Mutations in a nanobody designed against a type I restriction-modification specificity protein

The target was a type I restriction-modification DNA specificity domain-containing protein from Oscillospiraceae.

Target sequence: MLLKDVADILFSFPQKSKETLENNWLWLSSSCLQEDNRILTLQEENNFIPDEGLRVYHGDVIIRRVQPQFVNYISEDKDYMVGQNLAIVRARNNIYPKYLAFILEANLGCLYKDMAGAAVPAIKRGRFDELDIGDLPDMKKQCAIGEVWWLLKEKKKLSQRLLEQEKMLIELKLKHLVKHRGN

Starting nanobody, numbered sequentially along the chain: EVQLQASGGGFVQPGGSLRLSCAASGYTLSRRTIGWFRQAPGKEREFVSAIFGGGGDNTYYADSVKGRFTISRDNSKNTVYLQMNSLRAEDTATYYCAPEPPDGPPFLPTSYDYWGQGTQVTVSS

Modelled complex:
């Protein structure tokens, strides 16, 4: 079964003017996407005013077009749009969206396997369309697998936050020891 | 915490049809996973049908209702429907709709912490 059989793959289209865009949309760049499924807070500081983009919906899977290492599942009801360096993979009938995120992430290497060199080109639609995802299990199994994938993403996010907090605490203790001696 | 309102229940003879509606104020149902569940007196709440999020009309049905019930979504009305055809006495229950739970599969009632009011469906000759 191919990815095109179970999902729509959407790339950005050129838009001529800002007249077609609402000012409250948040534009996503490749750097906004995190491996633990977070969207970086850069969107909270500034609203981008891009010339082009695609509207993102809850349940969409977002992927970088250049050497993707992970995907992002959109679990939030925010008004996101993506630019040309990202693709939207949108589930159709007979596939659970979190399962789609899992199986796409598990097969990312196949999208750029034969590409070499320092300047790897952006993945074209044909590579996404022809991605072999294997046979679909029944929907009960898809949901079970997709929810395990999602829990692993949530676990990774929490573990990374804990690690960041522990690092900050250790750094504060070290700085205190140095400053205590200097005082 | 989001609560969805189920409506459209009633009395119907075996073989009859009903259409249930699931709506909310202040909560967008478009592209969300929405599930229908039911509870007969003295029984545990069980999964009936789901319409999954994303761009397609991804649906799933419990074996007991497959081929008789159809779940659908109308984004312009912010409403999810359950069309119930060929109703049987065993379909008599209070029907509930609920949004995708934060944790756990949407087809497991134990994934949900709270339920809104349901709508009664009674199938009797």
């Amino acid at each position: 079964m191919l990815l095109k059989d179970v999902a729509d793959i959407l790339f950005s289209f050129p838009q001529k003017s800002k007249e077609t865009l609402e000012n409250n949309w948040l534009w996503l760049s490749s750097s906004c996407l995190q491996e633990d499924n977070r969207i970086l807070t850069l969107q909270e500081e500034n609203n981008f005013i891009p010339d082009e983009g695609l509207r993102v919906y809850h349940g969409d899977v977002i992927i970088r077009r250049v050497q993707p290492q992970f995907v992002n599942y959109i679990s939030e009801d925010k008004d996101y749009m993506v630019g040309q360096n990202l693709a939207i993979v949108r589930a159709r009938n007979n596939i659970y969206p979190k399962y789609l995120a899992f199986i796409l992430e598990a097969n990312l290497g196949c999208l750029y396997k034969d590409m070499a060199g320092a300047a790897v080109p952006a993945i074209k639609r044909g590579r996404f369309d022809e991605l072999d995802i294997g046979d679909l299990p029944d929907m009960k199994k898809q949901c079970a697998i997709g929810e395990v994938w999602w829990l692993l993403k949530e676990k990774k996010k929490l573990s990374q936050r804990l690690l960041e907090q522990e690092k900050m605490l250790i750094e504060l203790k070290l700085k205190h020891l140095v400053k205590h001696r200097g005082n | 915490e989001v609560q969805l309102q189920a409506s459209g229940g009633g009395f119907v003879q075996p073989g009859g049809s009903l259409r249930l509606s699931c709506a909310a104020s202040g909560y967008t149902l478009s592209r969300r996973t929405i599930g229908w569940f039911r509870q007969a007196p003295g029984k545990e709440r069980e999964f009936v049908s789901a319409i999954f999020g994303g761009g397609g009309d991804n649906t799933y049905y419990a074996d007991s209702v497959k081929g008789r019930f159809t779940i659908s979504r109308d984004n312009s009305k912010n409403t999810v429907y359950l069309q119930m055809n060929s109703l049987r006495a065993e379909d008599t229950a209070t029907y509930y709709c609920a949004p995708e739970p934060p944790d756990g599969p949407p087809f497991l009632p134990t994934s949900y912490d709270y339920w809104g009011q349901g709508t009664q469906v009674t199938v009797s000759s």

All structures were modelled, and all effects on binding were predicted from the modelled interfaces rather than measured.

The binder bearing tyrosine in place of Gly53, in CDR2, was predicted to engage the target less tightly than the starting design, which remained the reference. Neither settled into a reliable pose, so contacts could not explain the difference.

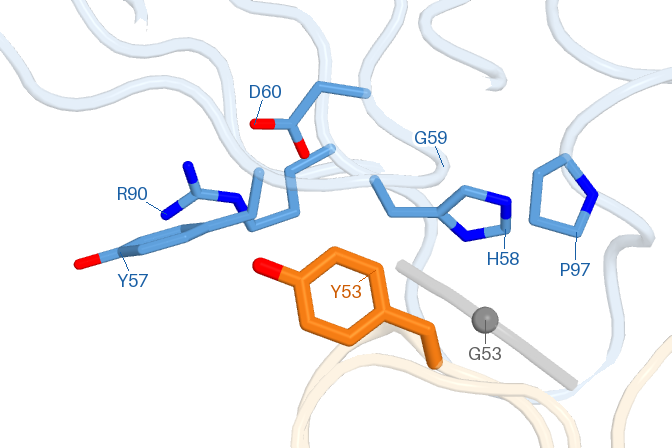
Tyrosine in place of binder Gly53, with the old side chain gray, the new one orange and target residues, including His58, Gly59 and Pro97, blue. In every panel, a dashed line is a polar contact in that particular model; the text counts only contacts that most of the models share.

Alanine in place of Gly53 rendered the binder far more potent in predicted binding, and this variant became the reference. A defined pose emerged, with Ala53 lightly touching target His58, Gly59, Ala91 and Pro97. A methyl group may have fitted a space too small for tyrosine while also steadying the loop.

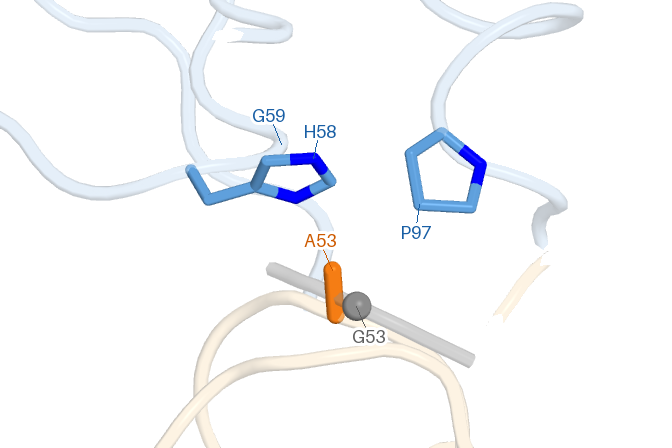
Alanine in place of binder Gly53, with target His58, Gly59 and Pro97.

With tyrosine in place of Asp57, in CDR2, predicted affinity fell far below that of the reference. Asp57 had only grazed target Arg92, yet the variant had no dependable pose. Either the loss of charge or the bulk of the ring could have been responsible.

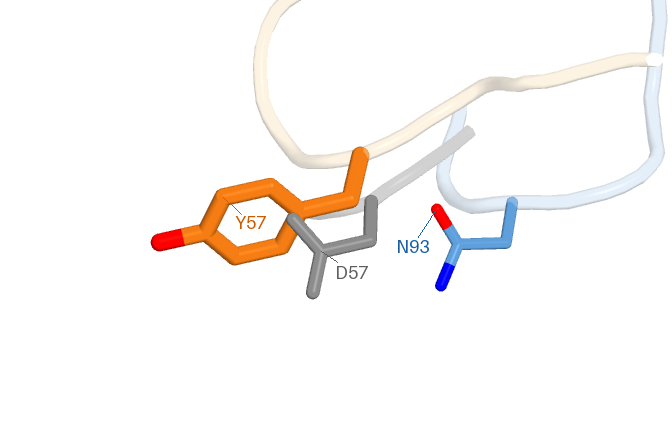
Tyrosine in place of binder Asp57, with target Asn93.

Predicted binding with tryptophan in place of Phe52, also in CDR2, was severely impaired. Phe52 had rested against target Tyr96, Pro97 and Met139, a largely nonpolar patch, whereas the variant could not be placed reliably. The larger indole ring probably did not fit there.

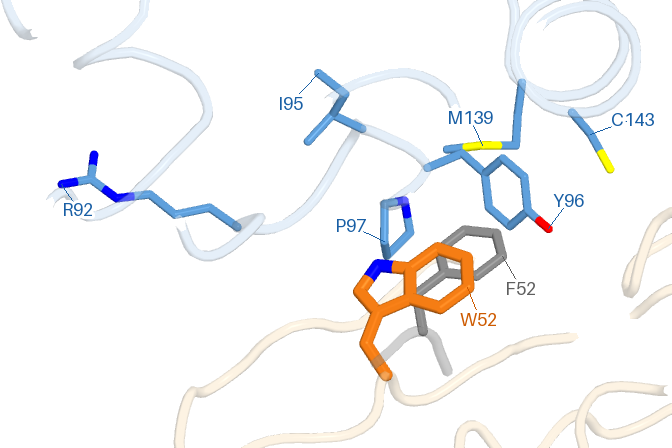
Tryptophan in place of binder Phe52, with target residues including Tyr96, Pro97 and Met139.

The binder bearing serine in place of Asp103, in CDR3, was predicted to engage the target more tightly and became the reference. Asp103 had brushed target Leu151, and serine made no persistent contact, so no new interaction explained the gain. Removing a carboxylate from the vicinity of that leucine and the acidic target Glu147 may have helped.

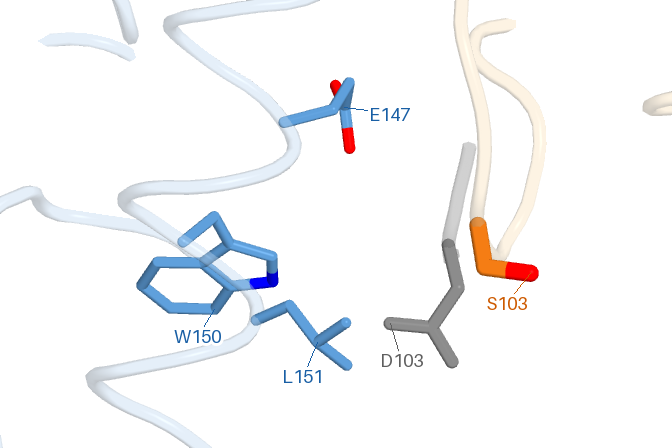
Serine in place of binder Asp103, with target Glu147, Trp150 and Leu151.

Glycine in place of Ser111, in CDR3, left predicted binding about the same, and the reference was kept. Neither residue contacted the target consistently. The salt bridge between binder Glu100 and target Lys98 disappeared at no evident cost.

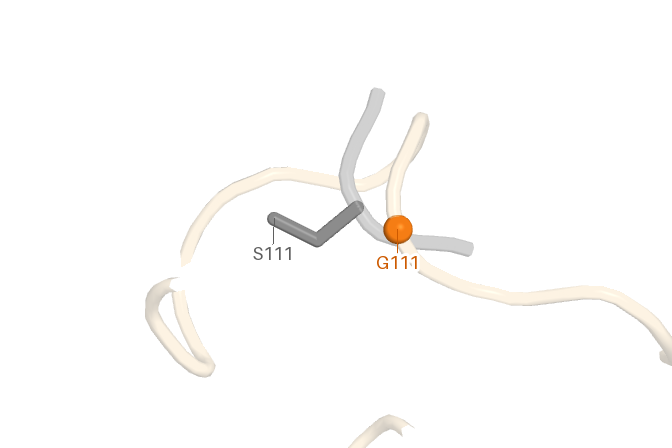
Glycine in place of binder Ser111, with no target residue close enough to be drawn.

With glutamine in place of Asp57, predicted affinity was retained, and the mutation was not adopted. Aspartate had lightly touched target Arg92 and Asn93, while glutamine touched only Arg92. The negative charge thus appeared dispensable, making size or shape the likelier problem with tyrosine.

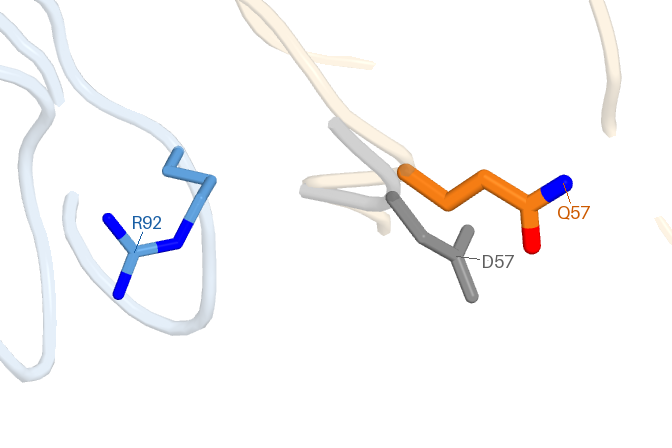
Glutamine in place of binder Asp57, with target Arg92.

Predicted binding with alanine in place of Gly54, in CDR2, was greatly impaired. Glycine had skimmed target Arg90 and Ala91, and alanine pressed against Arg90. However, binder Gly55 lost its backbone-to-backbone hydrogen bond with target Ala91, and binder Asn58 no longer packed against target Asn93. The added methyl probably displaced the loop or disfavored a backbone conformation accessible to glycine.

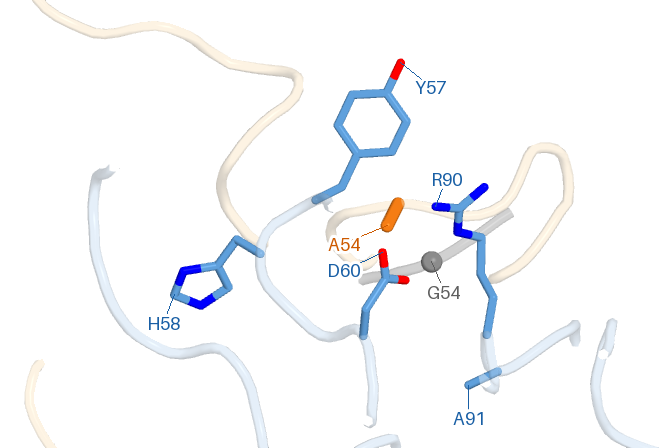
Alanine in place of binder Gly54, with target residues including Arg90 and Ala91.

The binder bearing isoleucine in place of Phe107, in CDR3, was predicted to engage the target more tightly and became the reference. Both side chains packed against Lys140 and Cys143 on a target helix, so the contacts did not account for the gain. The smaller, branched side chain may have matched the helix surface better.

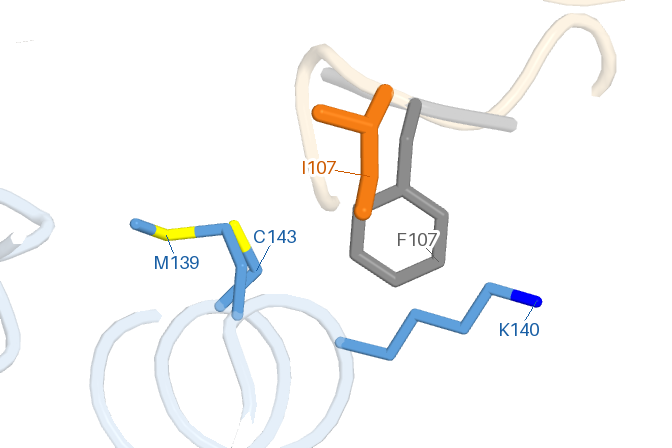
Isoleucine in place of binder Phe107, with target Met139, Lys140 and Cys143.

Glycine in place of Ser111, tested again on the new reference, made the binder neither more nor less potent in predicted binding and was not kept. The position still had no lasting contact with the target. Binder Pro105 gained packing against target Cys143 without apparent benefit.

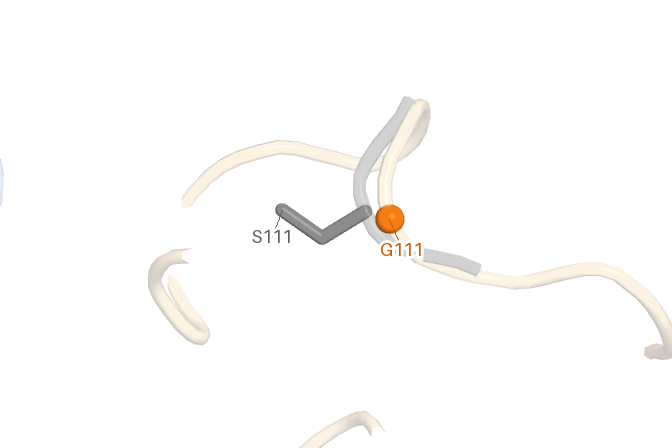
Glycine in place of binder Ser111 in the Ile107 background, with no target residue near enough to be drawn.

With leucine in place of Pro106, in CDR3, predicted affinity was diminished relative to the reference. Proline had packed against target Tyr96, which leucine only grazed, and the contact between binder Asn58 and target Asn93 was lost. The proline ring probably both complemented the aromatic face and held the loop in position.

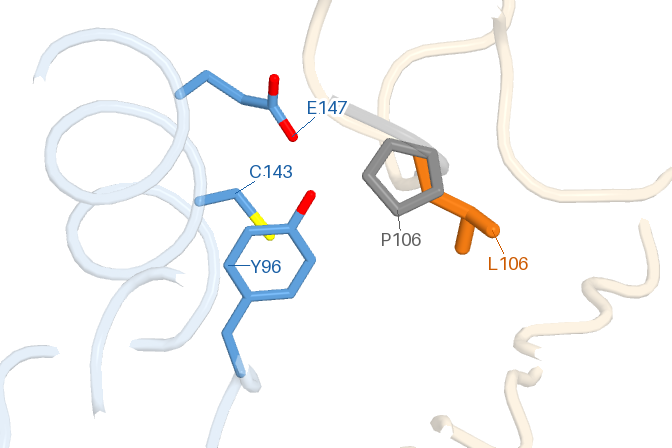
Leucine in place of binder Pro106, with target Tyr96, Cys143 and Glu147.

Predicted binding with serine in place of Thr33, in CDR1, was preserved, and the reference stood. Neither side chain made a stable contact with the target. The salt bridge from binder Glu100 to target Lys98 again disappeared without a clear penalty.

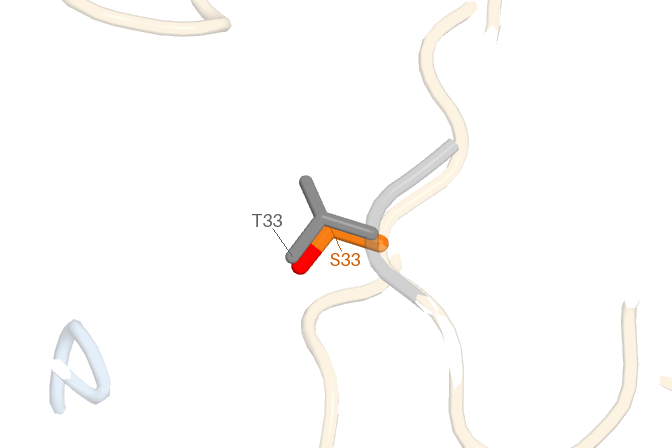
Serine in place of binder Thr33, with no target residue close enough to be drawn.

The binder bearing leucine in place of Phe52 was predicted to engage the target far less tightly than the reference. Leucine kept the contact with target Met139 but lost those with Tyr96 and Pro97, and new packing of binder Pro105 against target Cys143 did not compensate. Together with the tryptophan result, this suggested that the patch required the size and flat shape of a phenyl ring.

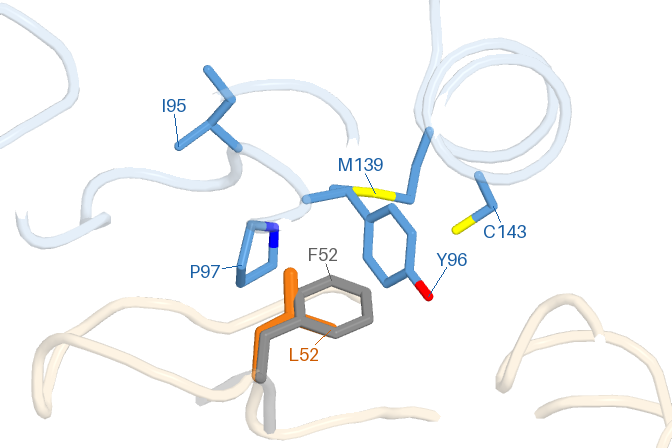
Leucine in place of binder Phe52, with target residues including Tyr96, Pro97 and Met139.

Methionine in place of Thr28, in CDR1, left predicted binding essentially unchanged and was not carried forward. Neither residue engaged the target steadily, so the longer nonpolar side chain apparently found nothing to pack against.

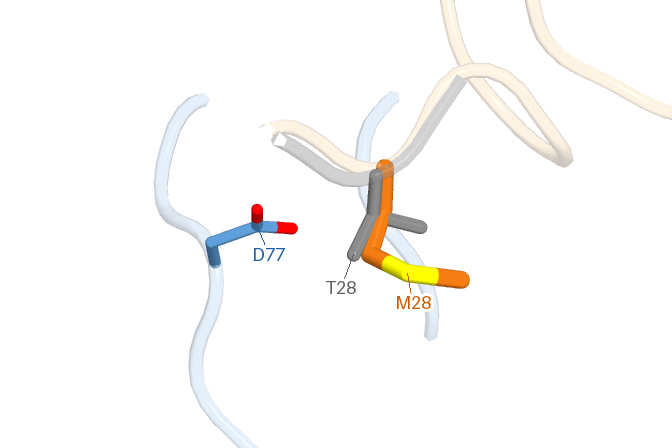
Methionine in place of binder Thr28, with target Asp77.

With serine in place of Pro105, in CDR3, predicted affinity stayed about level, and the reference was retained. Proline had packed against target Glu147, whereas serine only brushed Cys143. Two new hydrogen bonds may have offset the lost packing, one between the backbones of binder Asp57 and target Arg92 and one from binder Glu100 to target Tyr96.

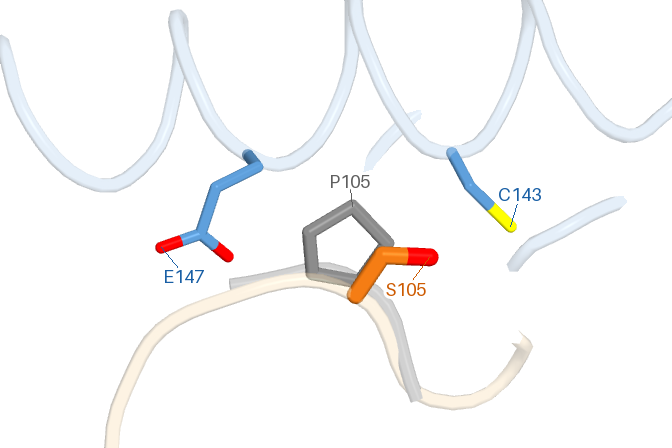
Serine in place of binder Pro105, with target Cys143 and Glu147.

Predicted binding with tyrosine in place of Glu100, in CDR3, was sharply impaired. Glutamate had formed a salt bridge with target Lys98 while lying close to the like-charged Glu147, and tyrosine instead hydrogen-bonded to target Tyr96 and Glu147. Binder Arg31 gained salt bridges with target Asp77 and Asp79, and binder Asn58 shifted its packing from target Asn93 to Ala91. Binder Arg32 lost its contact with target His58, and binder Gly55 lost its backbone hydrogen bond with target Ala91. Because the Lys98 salt bridge had vanished harmlessly in other variants, this wider rearrangement, perhaps forced by the ring, was the likelier cause.

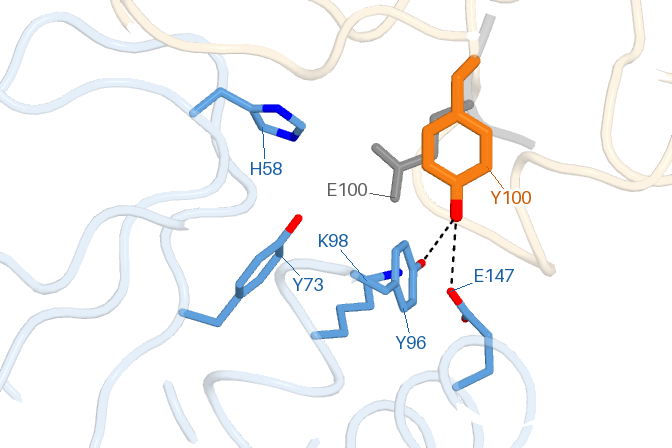
Tyrosine in place of binder Glu100, with target residues including Tyr96, Lys98 and Glu147.

The best design overall carried alanine in place of Gly53, serine in place of Asp103 and isoleucine in place of Phe107. It was predicted to bind far better than the starting nanobody, and its interface was modelled with confidence.

Final sequence: EVQLQASGGGFVQPGGSLRLSCAASGYTLSRRTIGWFRQAPGKEREFVSAIFAGGGDNTYYADSVKGRFTISRDNSKNTVYLQMNSLRAEDTATYYCAPEPPSGPPILPTSYDYWGQGTQVTVSS

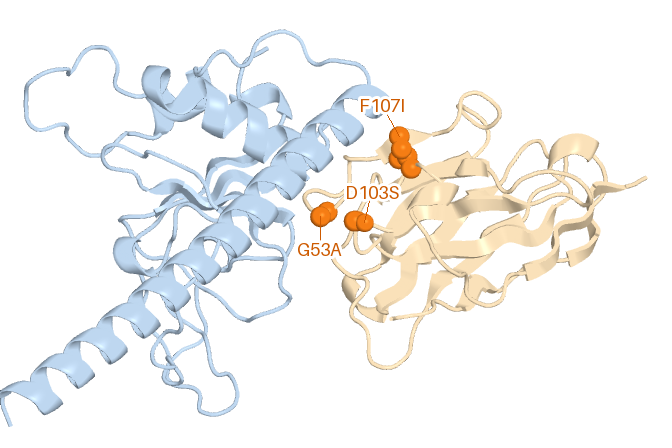
The final complex, with the target pale blue, the binder pale orange and the side chains that differ from the start as orange spheres.

Overall, the predictions favored a CDR2 lying close against the target around Ala91 to Pro97. They preferred phenylalanine at binder position 52, packed on target Tyr96, Pro97 and Met139, followed by alanine at 53 and glycine at 54. This arrangement let binder Gly55 pair with the backbone of target Ala91, while binder Asn58 packed on target Arg92 and Asn93 and hydrogen-bonded to the backbone of Asn94 and Ile95. In CDR3, they favored proline at 106 against target Tyr96, isoleucine at 107 against target Lys140 and Cys143, serine over aspartate at 103, and glutamate over tyrosine at 100, near target Lys98. Binder Arg31 packed on target Tyr57, binder Arg32 packed on target His58 and formed a salt bridge with Asp77, and framework Tyr60 packed on target Met139, although none of these three was mutated.

Binder positions 28, 33, 105 and 111 tolerated the substitutions tried, and position 57 accepted glutamine. The predictions disfavored tyrosine at 53, 57 or 100, tryptophan or leucine at 52, even a methyl group at 54, and leucine at 106. New contacts did not rescue predicted binding when they came at the expense of the close fit of CDR2.